# Minibinder design against the PemK-like protein of Acidithiobacillus

Target sequence: MNIERMDPGDVVYGPFPAKVIKDATKMNHYCLVLSVDRDSGLFLAAIGTSNHIDSSPLPTELLVSRQEDIRKAKLKKPTRFDVSEMAWLSADVFVECGNIRFSQKLIYGFFKSCKAAGLLKEEEYD

Starting binder sequence: MSALEKVKKYGLTRVPRLLRLLEEGEITEEELNKFARIMIDGNPKLMEDYMKVVKRLGLDEEDAEDFMTLVFNYAVEAMMASYLRSRGRRR

In silico complex, binder last:
């Protein structure tokens, strides 16, 4: 997809490096877009998995498991996004799906998981 | 940097109506900063305040979704450290 059309909170589908070595037919994953660097043409992807979906999410994970949320995010199944497992990737080989910006709960979960992963500045509390 | 300059930097130029509203001051930098803060803090008033702006500006569904996207981009770029963009820069 075109990097200029990509936004944080997007859900995209494509290859994630951590999985490429293990299984070429299953190298593609749903990923959550955390940030977009338009100067470099790269985006920061958090890996999505449907494994262990019954387990409670870790503080660095955003779980999309309600059926309405899955449908609106244009996921095919319940997905957990691990914000601590990320890579800068090229948008060229990714397909646009949906986003999580429709739900205040998912929006908050996005920033909460980023905070737990150390990606959010603590604010200007000085 | 002005809100207009930040919006252009974040790559949200595909929504000319929103850019015009920023240029005319119908959406202010203070308002964007407020939305970014309540978004990050998980304030339940986010959707209420968002809908007030949508009604005030007369945004249709598509423009309203683009406004949410604008605020989200603004929150990420203005409030989150670009930590990971700089982290792997040397290798």
């Amino acid at each position: 997809m075109n990097i200029e059309r990509m936004d944080p909170g997007d859900v995209v589908y494509g290859p994630f490096p951590a999985k490429v070595i293990k299984d070429a037919t299953k190298m593609n994953h749903y990923c959550l877009v955390l940030s977009v660097d338009r100067d470099s043409g790269l985006f920061l992807a958090a890996i999505g998995t449907s494994n262990h979906i019954d387990s409670s999410p870790l503080p660095t994970e955003l779980l999309v498991s309600r059926q309405e949320d899955i449908r609106k995010a244009k996921l095919k199944k319940p997905t957990r996004f691990d914000v601590s497992e990320m890579a800068w990737l090229s948008a060229d080989v990714f397909v646009e799906c949906g986003n999580i910006r429709f739900s205040q709960k998912l929006i908050y979960g996005f920033f909460k998981s980023c905070k737990a992963a150390g990606l959010l500045k603590e604010e200007e509390y000085d | 940097m002005s809100a207009l300059e930040k919006v252009k930097k974040y790559g949200l130029t595909r929504v000319p109506r929103l850019l015009r509203l920023l240029e005319e001051g119908e959406i202010t930098e203070e308002e964007l900063n407020k939305f970014a803060r309540i978004m990050i803090d998980g304030n339940p008033k986010l959707m209420e305040d968002y809908m007030k702006v949508v009604k005030r500006l007369g945004l249709d569904e598509e423009d309203a979704e683009d406004f949410m996207t604008l605020v989200f981009n603004y929150a990420v770029e203005a409030m989150m450290a670009s930590y990971l963009r700089s982290r792997g820069r040397r290798r």

All structures and outcomes below are model predictions and have not been verified by experiment.

## 1. T69S and N73A

In binder helix 5, Thr69 packed on target Asp7 and Arg101 and hydrogen-bonded to the latter, while Asn73 hydrogen-bonded to Asp7 and touched Pro8. After T69S and N73A, predicted affinity held, and the starting sequence remained the working design. The binder shifted, with Ser69 against target Arg101 and Ala73 against Pro8. Both hydrogen bonds were lost, suggesting that neither was essential.

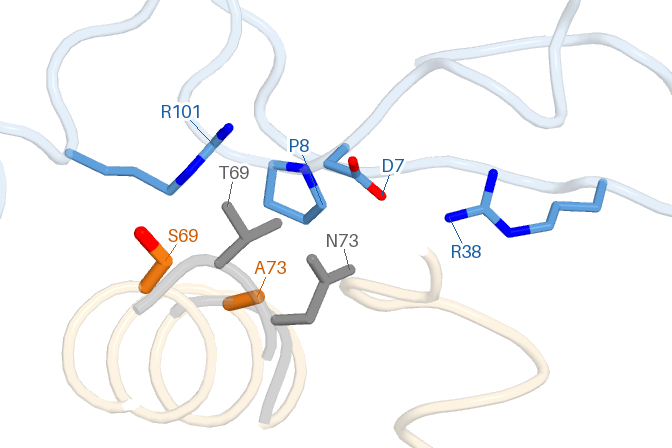
T69S and N73A near target Asp7, Pro8, Arg38 and Arg101, with old side chains gray, new ones orange and target residues blue. The close-ups each come from a single predicted structure, whose polar contacts are dashed; the text follows the consensus of the predictions, so the two can differ.

## 2. F72L and V76F

Binder Phe72 lay among target Pro8, Gly9, Ile100, Arg101, Ile107, Phe110 and Phe111, and Val76, one turn along, shared Pro8 and both phenylalanines. F72L and V76F in the binder greatly weakened predicted binding and were dropped. No reliable bound arrangement emerged. Leucine may have underfilled this largely nonpolar pocket, or the new ring may have crowded its edge.

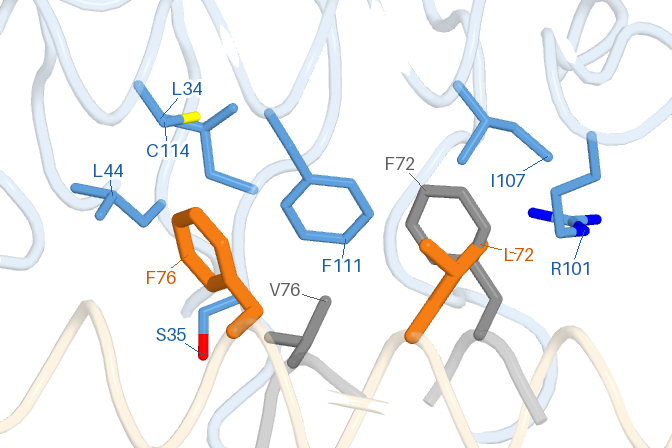
F72L and V76F with target Leu34, Ser35, Leu44, Arg101, Ile107, Phe111 and Cys114.

## 3. R14P and R85Q

Binder Arg14, in a loop, formed a salt bridge with target Asp7 but lay near the like-charged Arg5; binder Arg85 had no stable contact. Against the target, R14P and R85Q made for an essentially unchanged binder in the model and were not kept. The binder moved, Pro14 lost touch with the target, and Gln85 grazed target Glu124. Relief of repulsion may have offset the lost salt bridge.

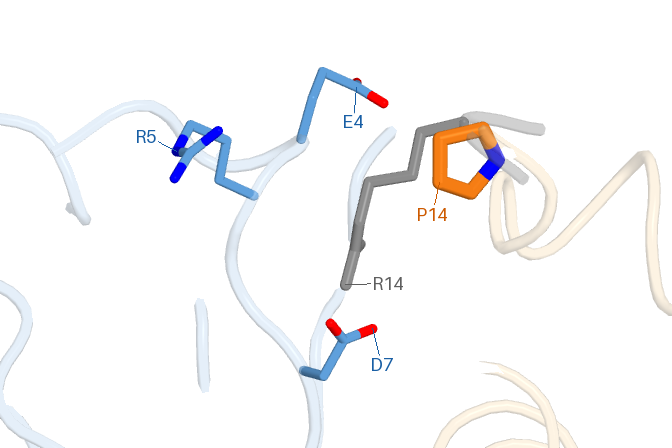
R14P beside target Glu4, Arg5 and Asp7.

## 4. A81T

Ala81, in binder helix 5, had no persistent target contact. When A81T was applied, predicted binding stayed about the same, and the working design stood. Threonine also made no lasting contact, so its extra bulk probably lay outside the interface.

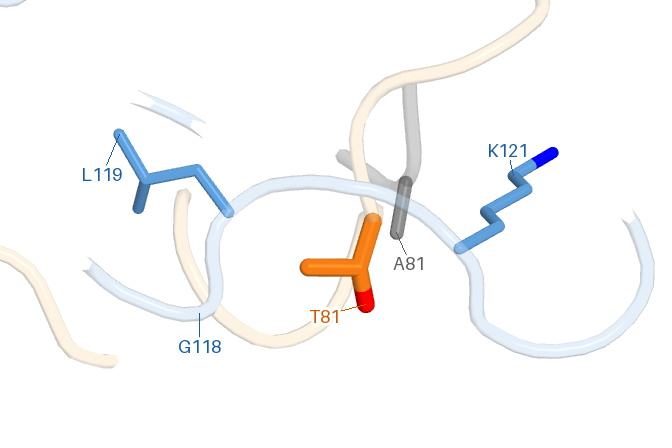
A81T with target Gly118, Leu119 and Lys121.

## 5. N73Y and E77T

Binder Asn73 hydrogen-bonded to target Asp7, and binder Glu77 brushed target Ser35 and Val36. N73Y and E77T weakened predicted binding and were discarded. Tyr73 touched only target Pro8, Thr77 made no stable contact, and binder Phe72 lost target Ile100. Candidate 1 had tolerated losing the Asp7 bond, so tyrosine's bulk or threonine's poorer fit to a helix seemed likelier causes.

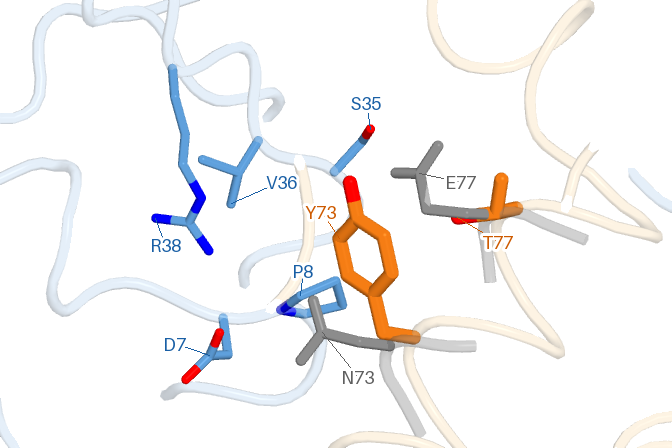
N73Y and E77T near target Asp7, Pro8, Ser35, Val36 and Arg38.

## 6. R14I and R85E

This candidate replaced binder Arg14, the partner of target Asp7, and the unengaged Arg85. Following R14I and R85E, predicted affinity held, and neither was adopted. The new residues made no lasting target contact. As in candidate 3, the salt bridge appeared dispensable.

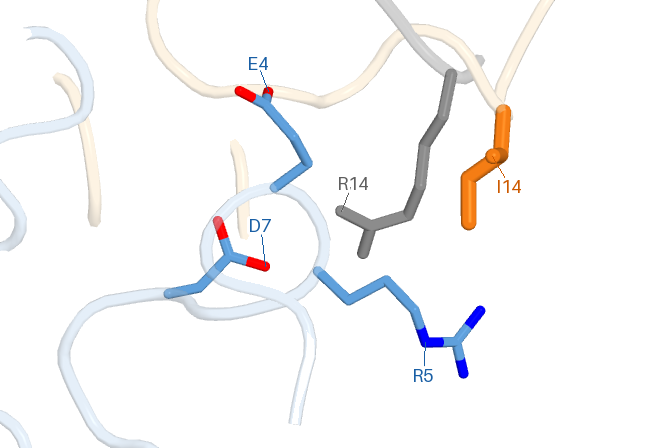
R14I beside target Glu4, Arg5 and Asp7.

## 7. M39F

Met39, in binder helix 3, rested on target Ile107 and Phe111. M39F in the binder weakened modelled binding and was set aside. Phenylalanine kept both partners, but the binder shifted, separating its Thr69 from target Arg101 and its Met80 from target Leu119. New salt bridges to target Glu124 and Asp126 did not compensate. A rigid ring may have fitted less well than flexible methionine.

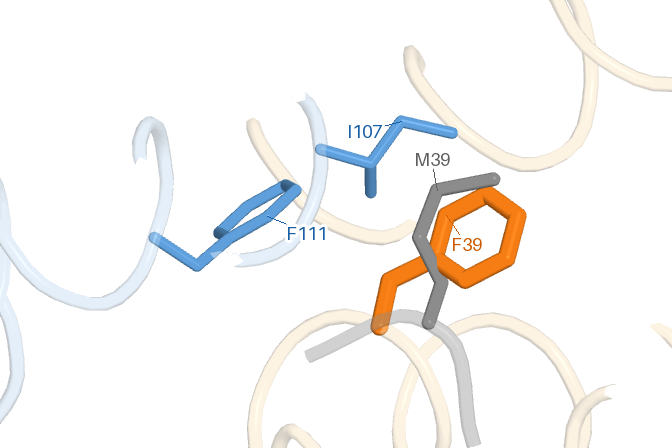
M39F against target Ile107 and Phe111.

## 8. M47P and F72R

Met47, in binder helix 4, leaned on target Gln104, while Phe72 occupied the pocket. M47P and F72R made for a far worse predicted binder and were rejected. The model could not place it with confidence. Proline can disrupt a helix and arginine brings charge into nonpolar surroundings, so either could have contributed.

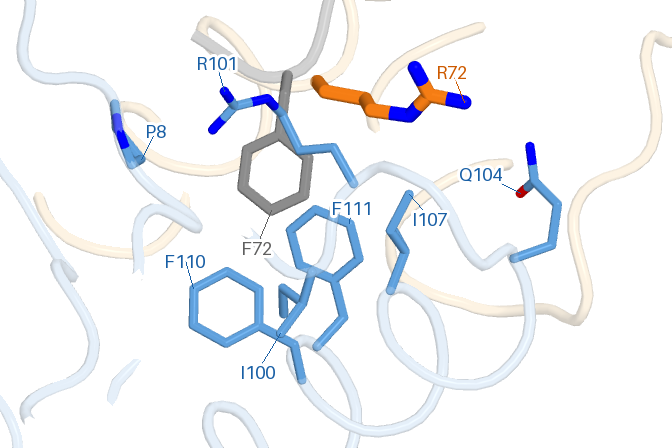
F72R with target Pro8, Ile100, Arg101, Gln104, Ile107, Phe110 and Phe111.

## 9. M47S and F72W

The same binder residues were changed: Met47 on target Gln104 and Phe72 in the pocket. With M47S and F72W applied, predicted binding weakened, and the working design was retained. Tryptophan kept all of phenylalanine's partners, whereas Ser47 lost the target. The pocket apparently admitted a larger ring, but the cost could have come from crowding or from losing methionine's packing.

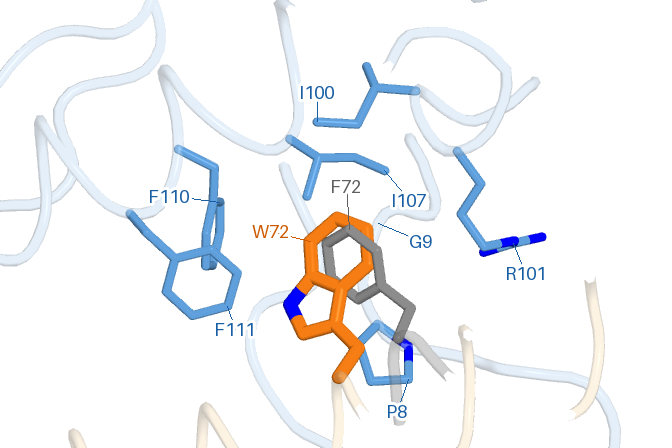
F72W among target Pro8, Gly9, Ile100, Arg101, Ile107, Phe110 and Phe111.

## 10. E31I and A78K

Neither Glu31 in binder helix 3 nor Ala78 in helix 5 touched the target consistently. E31I and A78K improved predicted binding, and both entered the working design. Ile31 stayed clear, while Lys78 just reached target Glu124. Binder Ile40 and Ser82 gained packing on target Tyr125 and Lys121, respectively, and binder Pro44 gained a backbone hydrogen bond to target Gln104. A more positive binder may have suited the target's acidic tail, although neither change was tested alone.

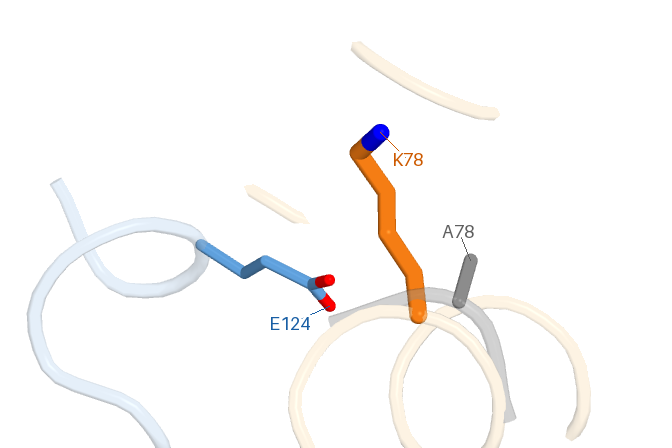
A78K near target Glu124.

## 11. F72R

Binder Phe72, seated between target Pro8, Ile107 and their neighbours, was now replaced on its own. As a result of F72R, predicted affinity fell sharply, and the change was dropped. No dependable complex was obtained. Burying a positive charge among nonpolar side chains, next to target Arg101, was probably too costly.

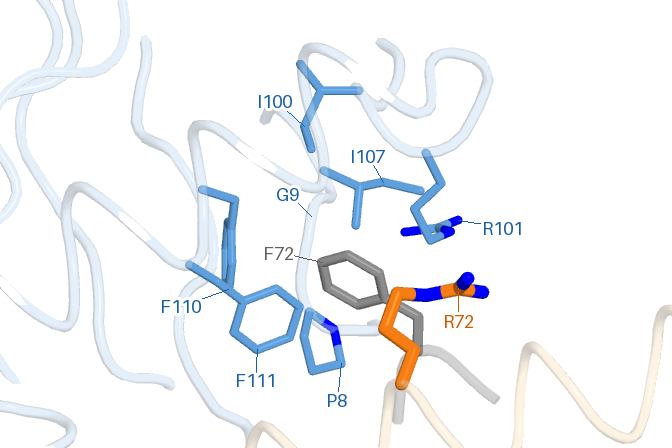
F72R among target Pro8, Gly9, Ile100, Arg101, Ile107, Phe110 and Phe111.

## 12. N43D and K45N

Asn43 and Lys45, in the binder loop before helix 4, both grazed target Gln104. N43D and K45N in the binder strengthened predicted binding and were carried forward. Asp43 still grazed Gln104, and Asn45 made no stable contact. A backbone hydrogen bond to Gln104 now came from binder Gly42 instead of Pro44, and the Tyr125 and Lys121 packing gained in candidate 10 disappeared. These contacts did not explain the gain, though a more negative loop might have suited the lysine-rich target helix nearby.

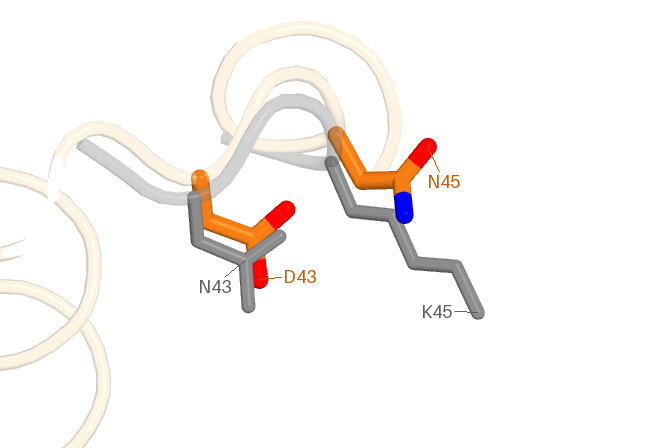
N43D and K45N, with no target residue close enough to be drawn.

## 13. F72N

Binder Phe72 again started in the pocket formed by target Pro8, Phe110 and their neighbours. Against the target, F72N made for a much worse binder in the model and was not kept. Asparagine hydrogen-bonded to the backbone of target Pro8 and touched Arg101, but lost the ring's other partners. A polar bond apparently could not replace extensive nonpolar packing.

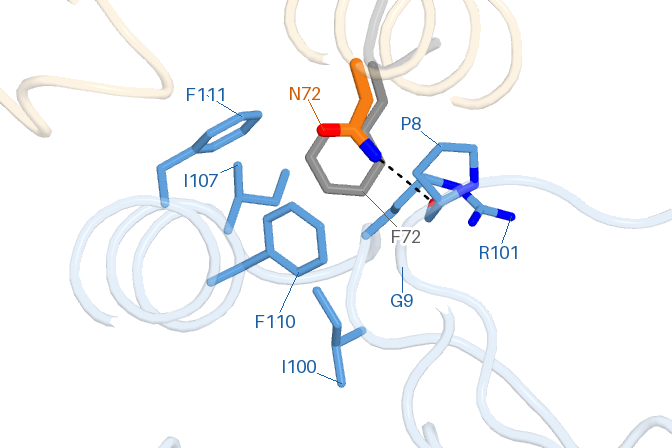
F72N among target Pro8, Gly9, Ile100, Arg101, Ile107, Phe110 and Phe111.

## 14. I40V

Ile40, in binder helix 3, packed against target Phe111. When I40V was applied, predicted binding was essentially unchanged, and isoleucine was retained. Valine preserved the contact, suggesting that a slightly smaller branched side chain sufficed.

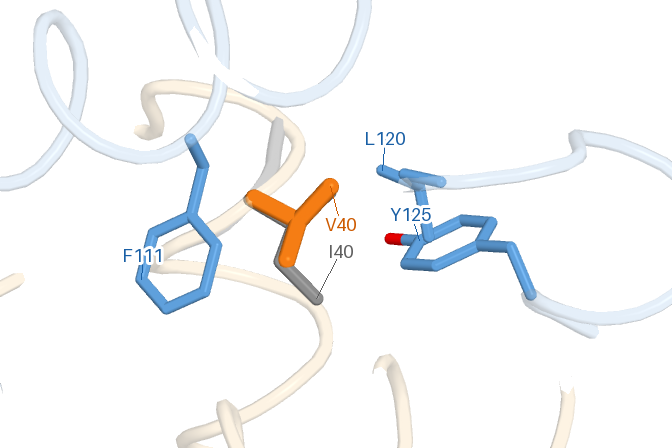
I40V with target Phe111, Leu120 and Tyr125.

## 15. G42I

The backbone of binder Gly42, in the loop after helix 3, hydrogen-bonded to target Gln104. G42I weakened predicted binding and was discarded. Isoleucine lost that bond and lay on target Tyr108, while binder Asp43 and Met47 gained backbone hydrogen bonds to Tyr108 and Gln104, respectively. These added contacts did not account for the decline; the loop may have needed a backbone shape that glycine adopts more easily.

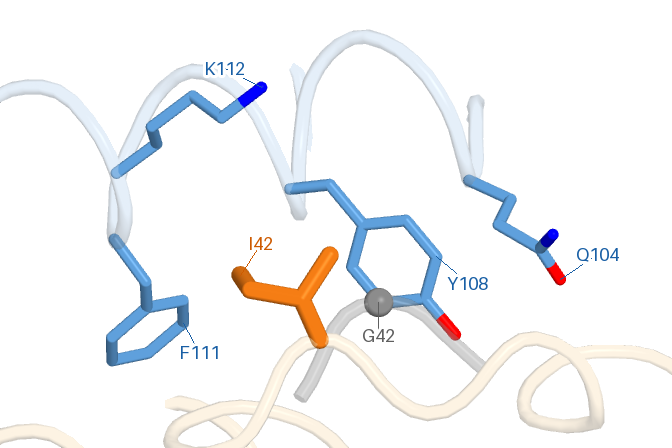
G42I with target Gln104, Tyr108, Phe111 and Lys112.

## 16. N73A and V76M

Binder Asn73 now hydrogen-bonded to target Asp7 and Arg38, and binder Val76 packed on target Pro8, Phe110 and Phe111. As a result of N73A and V76M, predicted affinity dropped steeply, and both were rejected. Ala73 touched only target Pro8, while Met76 kept valine's partners and added Leu34. The binder shifted, losing backbone hydrogen bonds to target Gln104 and Lys121. Crowding by methionine was the likelier cause, since N73A had been tolerated in candidate 1, albeit in a different background.

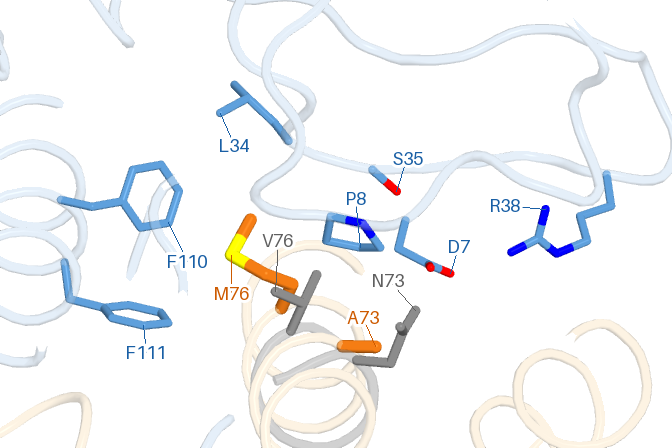
V76M and N73A with target Asp7, Pro8, Leu34, Ser35, Arg38, Phe110 and Phe111.

## 17. M79D

Met79, in binder helix 5, packed on target Glu124 and shared a main-chain hydrogen bond with target Lys121. M79D in the binder left predicted binding about as it was and was not adopted. Aspartate lost the packing but kept the bond, which needs no particular side chain. New contacts from binder Met80 to target Phe110 and Phe111 may have compensated.

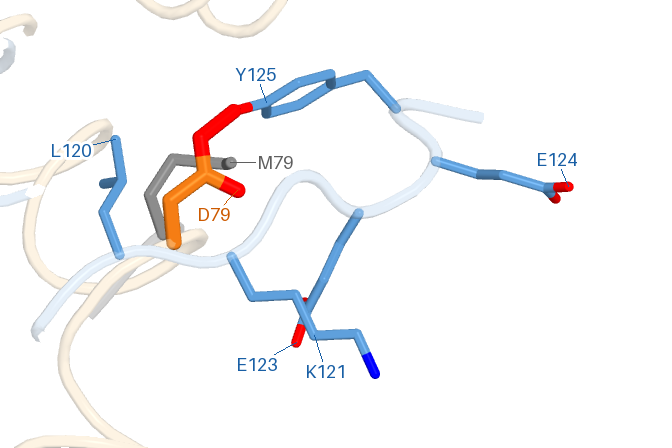
M79D with target Leu120, Lys121, Glu123, Glu124 and Tyr125.

## 18. V15N

Val15, in the binder loop after helix 1, had no stable target contact. Against the target, V15N made for a better predicted binder and joined the working design. Asn15 made no stable contact either, but the binder shifted. Its Tyr10 and Gly11 backbones gained hydrogen bonds to target Arg38, and its Asp43 backbone gained one to Tyr108, while the bond from binder Gly42 to target Gln104 was lost. The benefit was probably indirect, perhaps through loop shape.

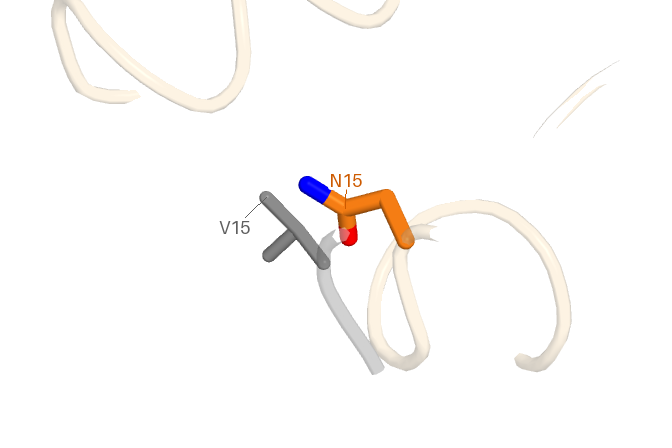
V15N, with no target residue close enough to be drawn.

## Final design and what the predictions favor

Candidate 18 was the best overall, combining V15N, E31I, N43D, K45N and A78K. Its interface was modelled with confidence, and its predicted binding was far better than at the start.

Final binder sequence: MSALEKVKKYGLTRNPRLLRLLEEGEITEEILNKFARIMIDGDPNLMEDYMKVVKRLGLDEEDAEDFMTLVFNYAVEKMMASYLRSRGRRR

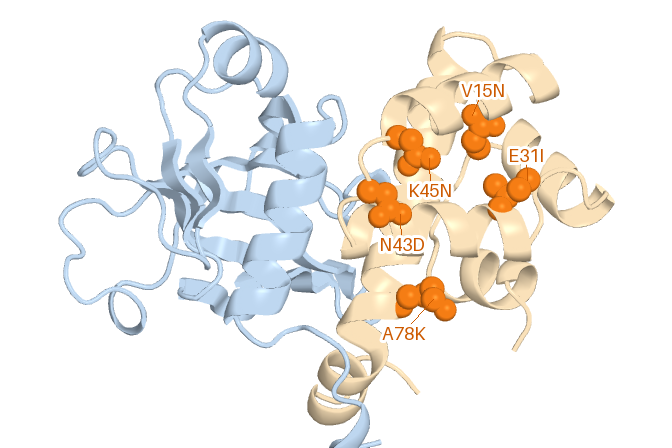
The final complex, with the target pale blue, the binder pale orange and side chains that differ from the start as orange spheres.

The predictions favored a nonpolar core centred on binder position 72, with phenylalanine filling the pocket lined by target Pro8, Ile100, Ile107, Phe110 and Phe111. Around it, they favored compact valine at binder position 76, flexible methionine at 39, and isoleucine or valine at 40, all against target Phe111. Binder Leu46, Met80, Tyr83 and Leu84 extended the packing toward target Tyr108, Leu119 and Trp88, but were never varied.

At the rim, the final model used binder backbone hydrogen bonds to target Arg38, Gln104, Tyr108, Lys115 and Lys121, with glycine preferred over isoleucine at binder position 42. The polar contacts of binder Arg14 and Thr69 appeared replaceable. All retained changes lay at or beyond the edge of the interface, making loops and peripheral charge the most promising places to vary.

The predictions argued against charged or small polar residues at binder position 72, a rigid ring at 39 and, less certainly because those changes came in pairs, extra bulk at 73 or 76.